Designing an antibody against a CARDB domain-containing protein

The starting design was an antibody Fv, modelled with its heavy-chain loops lying across the strands of a CARDB domain-containing protein from Streptomyces carminius.

The target sequence: MWVSVEVTNQGGESASYEIEIRVTGPEGFNATVRATTNVLAPGEQASQAHTAMDMSGAPVPERAEVSIVSVTRAPS

The starting antibody: VH: EVQLVQSGPEVKKPGASIKVSCRASGYISRFALVTWVRQAPGQGLEWMGWIDTYEGKANSAQKFQGRVTMTTDTSTSTAYMEVRSLRSDDTAVYYCARKDQIIDPDTNPYYWGQGTLVTVSS VL: DIVMTQSPLSLPVTLGQPASISCRSSRGLPDSNGYIGLNWFQQRPGQSPRRLIHNVSNRDSGVPDRFSGSGSRTDFTLKISRVEAEDVGVYYCMQMQHFPPTFGQGTKVEIK

Structure prediction before any mutation:
Amino acid sequence: MWVSVEVTNQGGESASYEIEIRVTGPEGFNATVRATTNVLAPGEQASQAHTAMDMSGAPVPERAEVSIVSVTRAPS
Amino acid sequence: EVQLVQSGPEVKKPGASIKVSCRASGYISRFALVTWVRQAPGQGLEWMGWIDTYEGKANSAQKFQGRVTMTTDTSTSTAYMEVRSLRSDDTAVYYCARKDQIIDPDTNPYYWGQGTLVTVSS
Amino acid sequence: DIVMTQSPLSLPVTLGQPASISCRSSRGLPDSNGYIGLNWFQQRPGQSPRRLIHNVSNRDSGVPDRFSGSGSRTDFTLKISRVEAEDVGVYYCMQMQHFPPTFGQGTKVEIK
Repeated sequence: MWVSVEVTNQGGESASYEIEIRVTGPEGFNATVRATTNVLAPGEQASQAHTAMDMSGAPVPERAEVSIVSVTRAPS
Repeated sequence: EVQLVQSGPEVKKPGASIKVSCRASGYISRFALVTWVRQAPGQGLEWMGWIDTYEGKANSAQKFQGRVTMTTDTSTSTAYMEVRSLRSDDTAVYYCARKDQIIDPDTNPYYWGQGTLVTVSS
Repeated sequence: DIVMTQSPLSLPVTLGQPASISCRSSRGLPDSNGYIGLNWFQQRPGQSPRRLIHNVSNRDSGVPDRFSGSGSRTDFTLKISRVEAEDVGVYYCMQMQHFPPTFGQGTKVEIK
């Protein structure tokens, strides 16, 4: 299953971001996406689609719930 | 530049095991997905499985389940793929490929190792 | 497992002429928020594969613009607008929309 991730640096300093999201579905689908950005200037945005992989082999749902588990900012 | 360097070619007898290594060097992301693909002589590409490098969670194609184990070692940036109970039809070049999990609209980096020839013969 | 069927399996081409490779999936590859996990790979003789196209039509960095991808659902196409000598090799489509990812059989492109 594919999940589009979008990050905007809303701070006043350049920073990189580390993101963990969870994708869940009705028949036990449970996947985690972890990704990082490059250094983003203030106001800069990055986006990309990533594979949400369920390692248990649950069926891929037609729709899923996406929740943010954590966002970690590293100023530079 | 990221480079993937695999372990050297090996000759094995039926029933043995092989463990192929895939070491990433250069500037690499903390999070990546490593895919293992094989290619029998004169044949096409066959997807074997994948593993995330952070938690070491893996899954593989059904035909390999039960005899393939994939692992990672984050301290050495090395992924491993082991095939047990080798048969002659496991003779192939085994490739690793690495996708760094980077959120970047301009790049989607995807790297391949040089391949590892595994020959299974009696 | 989803079967990816390529056509043709062998494609002799004249330098400077266009080439077109078809890839058909046994099940639909539905759009997931504007993303379809359909990729194209090139393997030159004696080399590792490299990815040319991801997400149906997105060229990877360093891939010449004579390569283009298109398609949806079950039917996908890789085109080379003007074949060059360096384009000789085997081309594979691969879907990763449904687990497990699967490759097509490959299309051998050679200069006639």

We'll write H: for the heavy chain and L: for the light, numbering each sequentially along its chain, and leave target residues without a prefix. In CDR-H3, H:I103 nestled among V5, I19, A35 and their neighbours, while the loop's backbone hydrogen-bonded to T36. H:R30 formed a salt bridge with E18, and H:E55 another with R34. H:W50 lay against M53 and M55, and the light chain rested on W2 through L:Y35. Every structure and effect here was computed, with each outcome based on a model's assessment of the interface rather than on measurement.

In the first trial, introducing H:R30K and L:M96N sharply lowered predicted affinity. Lysine kept the positive charge that had paired with E18 in CDR-H1, and the CDR-L3 methionine had made no consistent target contact. Yet the variant could not be placed reliably on the target, and this trial could not tell us which edit was responsible.

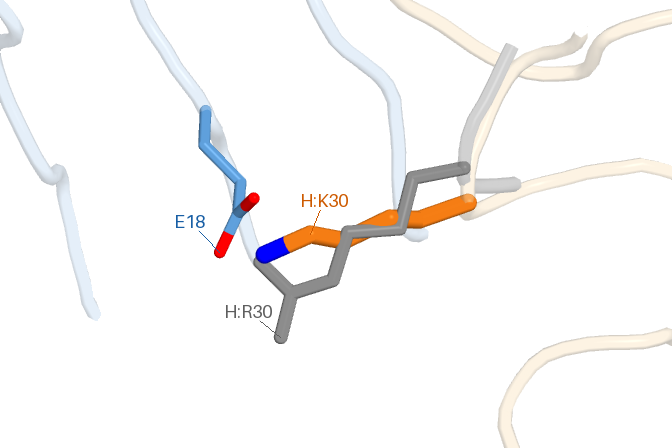
H:R30K beside E18, with the variant laid onto the earlier pose, the old side chain gray, the new one orange and target residues blue. The close-ups each come from a single predicted structure, whose polar contacts are dashed; the text counts only contacts that most of the models share.

Next, L:S32T with L:N33L strengthened predicted binding. Both CDR-L1 residues had only grazed W2. Now the threonine lay against M1, E62, R63 and A64 and hydrogen-bonded to the backbone of P61, while the leucine met M1, V3 and V66. Extra nonpolar surface probably suited this greasy patch, though the credit belongs to the pair. Elsewhere, H:K99 gained a hydrogen bond to H50. Both edits were carried forward.

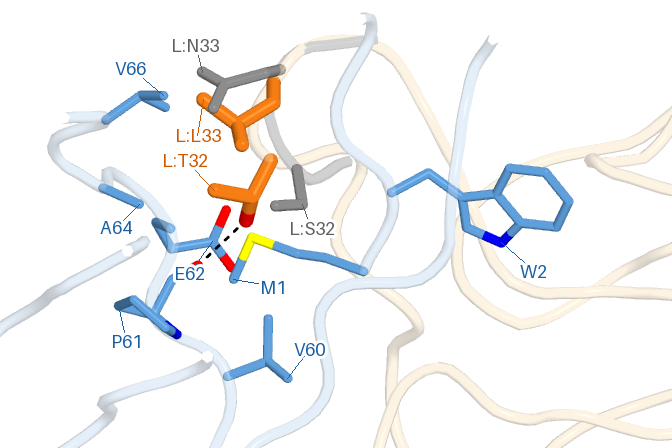
L:S32T and L:N33L near M1, W2, P61, E62 and V66, with the old binder laid onto the new pose.

With H:T107P, in CDR-H3, the modelled interaction suffered. The threonine had made a backbone hydrogen bond to Q48, which proline hardly reached. H:I102 also lost its backbone bond to H50, and L:R73 its salt bridge with E62. Proline has no backbone NH and restricts a loop's shape, which may have been costly in these surroundings. The edit was set aside.

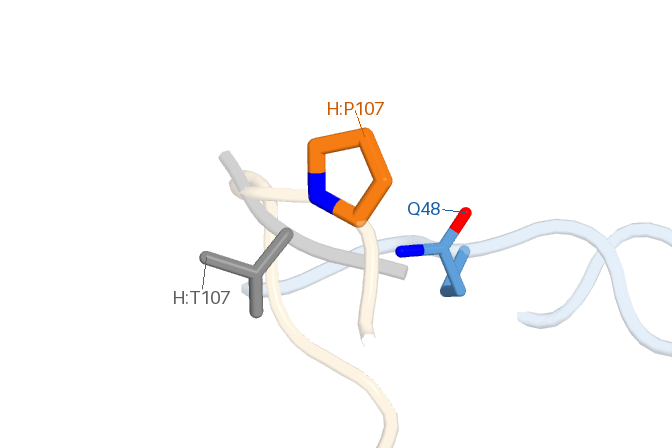
H:T107P beside Q48.

Against the best design so far, H:I102Y lost heavily on predicted affinity. The isoleucine had bonded to H50 through its backbone, and with tyrosine there was no dependable pose. A bulky ring might have disturbed the shape of CDR-H3, but we have no new contacts to confirm that.

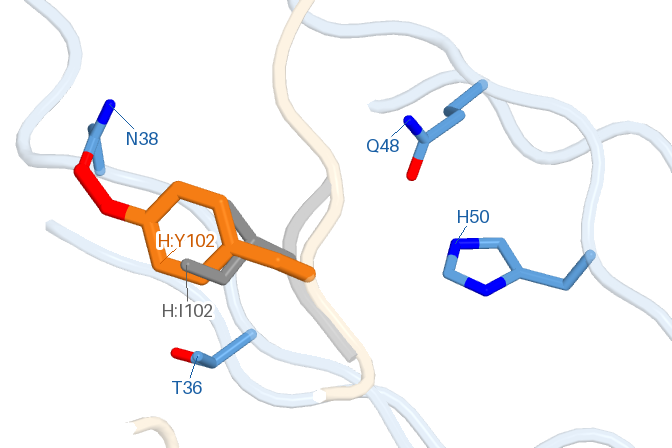
H:I102Y with T36, N38, Q48 and H50.

Introducing H:W50D greatly lowered predicted affinity. This CDR-H2 tryptophan had covered M53 and M55, and the aspartate variant found no convincing position on the target. Two methionines offer a small, charged side chain little in return for shedding its water, so the broad nonpolar ring was probably missed.

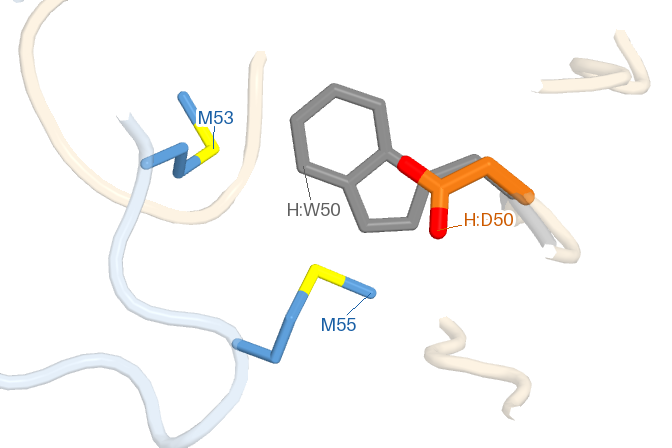
H:W50D near M53 and M55, with the variant laid onto the earlier pose.

H:R30K on its own strengthened predicted binding and was kept. The arginine by now offered just its salt bridge to E18. Lysine preserved that bridge and also packed against the glutamate, while H:N108 gained a hydrogen bond to the backbone of A49. The slimmer side chain may simply have fitted better. That cast suspicion on L:M96N in the first trial, although the light chain had changed since.

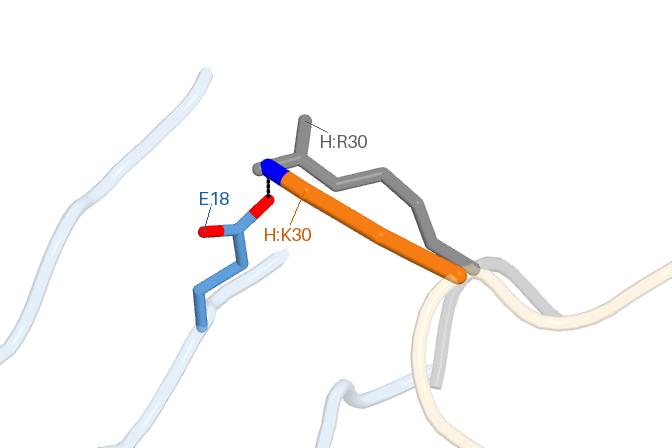
H:R30K beside E18.

The modelled interaction suffered badly when H:T107P was combined with L:M96N. Position 107 again gave up its bond to Q48, though H:D106 picked one up. L:M96 had come to rest on T51, whereas asparagine merely brushed M53, and both H:K99 and H:Q101 lost their hydrogen bonds to H50. The shorter, polar residue may have supported this area poorly, but the proline could have contributed too.

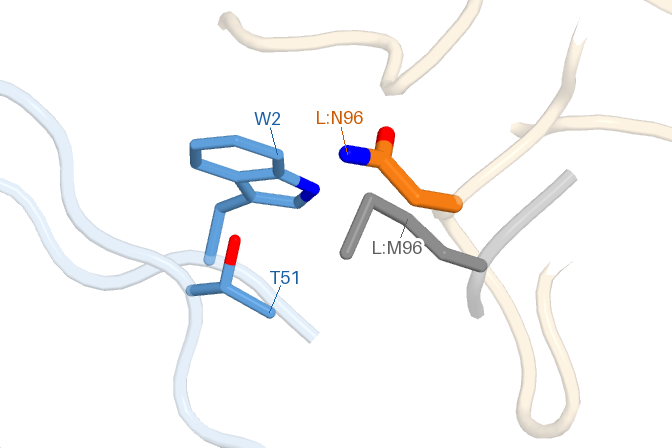
L:M96N with W2 and T51.

The variant carrying H:K30P and L:G37V lost on predicted affinity to the best design so far. Proline lay against T36 and gave up the salt bridge and packing with E18. In CDR-L1, glycine had skimmed W2 and valine only skimmed T51, while L:L33 lost V3 and L:Y35 lost S4. The missing charge pair is a plausible cause, but so is crowding where glycine had been.

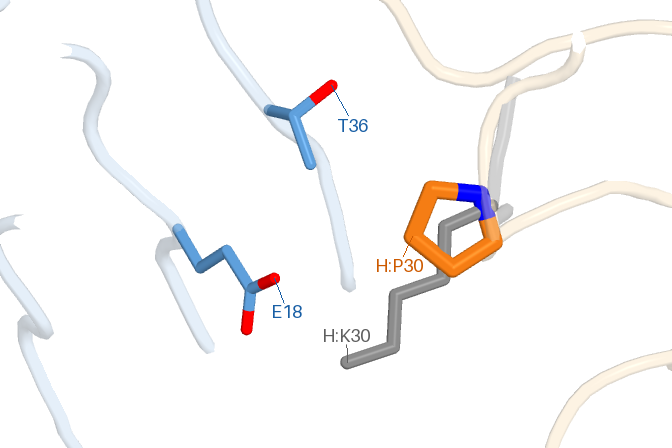
H:K30P with E18 and T36.

Introducing H:L33I together with L:M96N lowered predicted affinity steeply. The CDR-H1 leucine had touched M53, and isoleucine held no lasting contact. Asparagine once more traded packing on T51 for a faint touch on M53, and H:Q101 lost its bond to H50. Every variant containing L:M96N had fared much worse, which suggests the methionine mattered, although it was never changed alone.

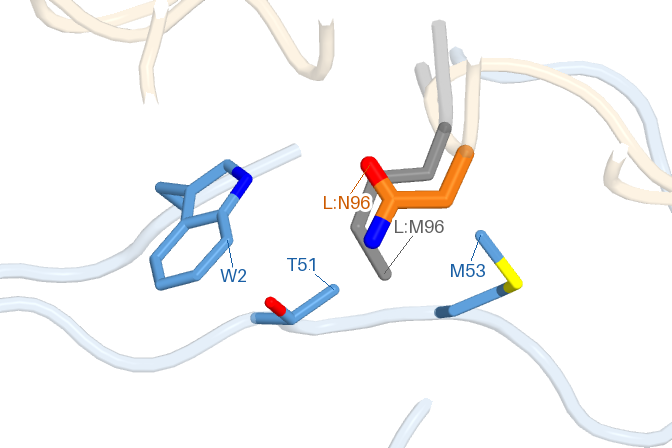
L:M96N with W2, T51 and M53.

H:K99D with H:T107P strengthened predicted binding, and both went forward. At the base of CDR-H3, lysine's hydrogen bond to H50 gave way to one from aspartate to the hydroxyl of T51. Proline still made little contact with Q48, but H:D106 bonded to it through its backbone, H:D104 bonded to N38 and H:I103 reached H50. Since proline alone had hurt an earlier design, the aspartate probably supplied the gain or made the proline acceptable. An edit's effect can depend on its company.

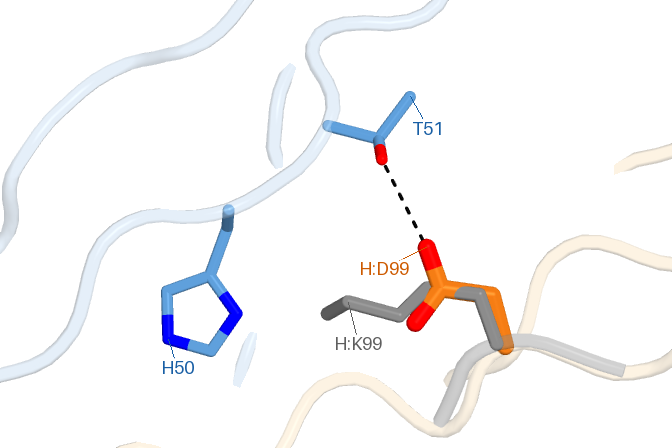
H:K99D with H50 and T51.

With L:Y35D and L:F99L, the modelled interaction was essentially unaffected. Tyrosine had covered W2, S4 and A49, while aspartate kept W2 and hydrogen-bonded to both the side chain and backbone of S4. In CDR-L3, leucine kept phenylalanine's contact with D54 but not G57. The light chain gained contacts around M1 and W2 as the heavy chain lost bonds to H50 and T51, so the changes may have cancelled. Neither edit was kept.

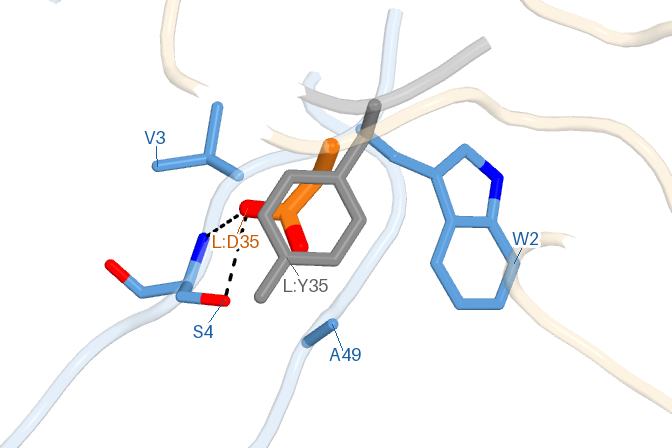
L:Y35D with W2, V3, S4 and A49.

Against the best design so far, H:I103L lost on predicted affinity. Leucine kept the backbone bond to T36 and reached V7 and Q48, but no longer packed against I19, T36, S47 or H50. Nearby hydrogen bonds to N38, H50 and T51 disappeared too. The two residues are isomers, so shape is the likely explanation: isoleucine branches closer to the backbone, which suits strand-like pairing and apparently fitted this hollow better.

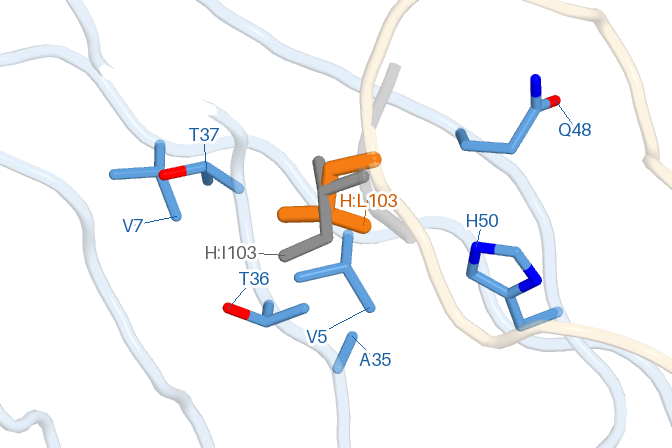
H:I103L among V5, V7, A35, T36, T37, Q48 and H50.

Introducing H:F31L and H:P107R caused a large drop in predicted affinity. The CDR-H1 phenylalanine had spanned E18, R34, A35 and T36, whereas leucine met only V33 and R34. Arginine found no stable partner where proline had grazed Q48. The whole antibody shifted, with H:L33 leaving T51 and M53 for M55. The ring may have helped hold the pose, but we cannot separate its loss from the change in CDR-H3.

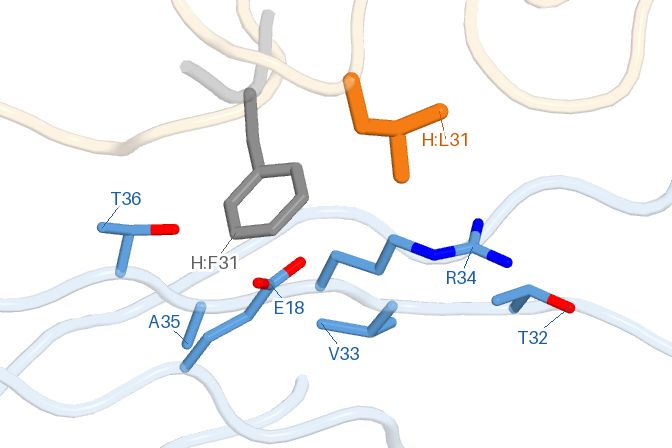
H:F31L with E18, V33, R34, A35 and T36.

H:L33I with H:Y110L strengthened predicted binding, and the pair was kept. Isoleucine lay on T51 and M53 just as leucine had, and neither residue at 110, at the end of CDR-H3, consistently touched the target. L:M96 gained M1 and W2, while L:L33 lost M1 and L:H98 lost a bond to the backbone of V60. These contacts do not clearly explain the gain, though isoleucine at H:33 was evidently acceptable in this setting, with L:M96 intact.

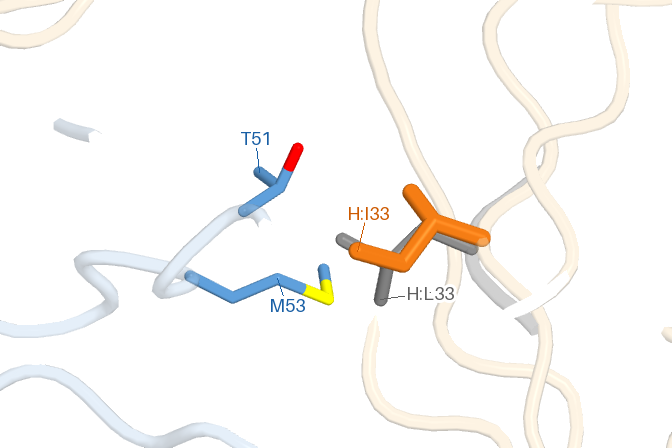
H:L33I with T51 and M53.

With H:E55Q and L:F99A, the modelled interaction suffered severely. Glutamine still touched R34 in place of the CDR-H2 glutamate, but offered a neutral hydrogen bond instead of a salt bridge. Alanine lost phenylalanine's packing on D54 and only brushed G57. H:I33 also came away from T51 and M53, and H:W50 from T51. The lost charge, the lost bulk or both could have loosened the fit.

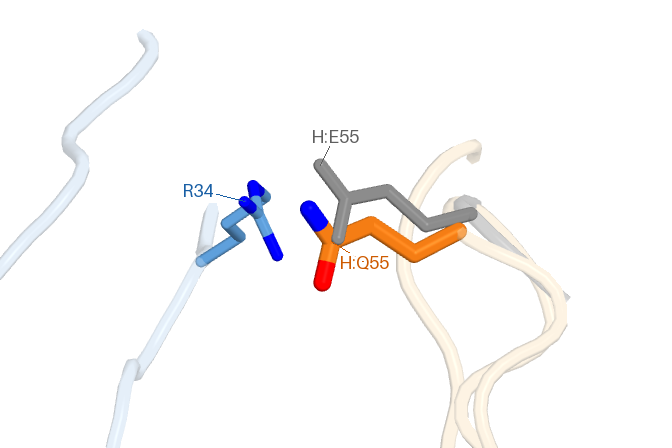
H:E55Q beside R34.

The best design overall was therefore the one that added H:L33I and H:Y110L to the earlier H:R30K, H:K99D, H:T107P, L:S32T and L:N33L. It was predicted to bind far better than the start, through a confidently modelled interface.

Its sequence: VH: EVQLVQSGPEVKKPGASIKVSCRASGYISKFAIVTWVRQAPGQGLEWMGWIDTYEGKANSAQKFQGRVTMTTDTSTSTAYMEVRSLRSDDTAVYYCARDDQIIDPDPNPLYWGQGTLVTVSS VL: DIVMTQSPLSLPVTLGQPASISCRSSRGLPDTLGYIGLNWFQQRPGQSPRRLIHNVSNRDSGVPDRFSGSGSRTDFTLKISRVEAEDVGVYYCMQMQHFPPTFGQGTKVEIK

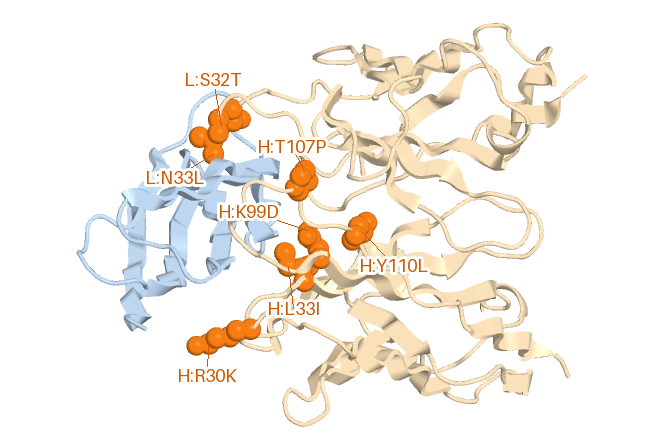
The whole final complex, with the target pale blue, the binder pale orange and side chains that differ from the start shown as orange spheres.

So what does this target want? The predictions favor a CDR-H3 that pairs its backbone with T36, with isoleucine at H:103 against V5, A35 and their neighbours, and hydrogen bonds from H:D99 to T51, H:Q101 to H50 and H:D104 to N38. They favor aromatic cover from H:W50 and nonpolar packing from H:I33 over T51 and M53. On evidence from paired edits, they also favor threonine at L:32 by the P61 to A64 loop, leucine at L:33 by V66, methionine at L:96 by M1, W2 and T51, and phenylalanine at H:31. The preferred charges were complementary, with lysine at H:30 facing E18 and, less certainly, glutamate at H:55 facing R34.

The predictions argue against aspartate at H:50, tyrosine at H:102 and leucine at H:103, and more tentatively against asparagine at L:96, alanine at L:99 or giving up either of those salt bridges. Proline at H:107 was favored only alongside aspartate at H:99.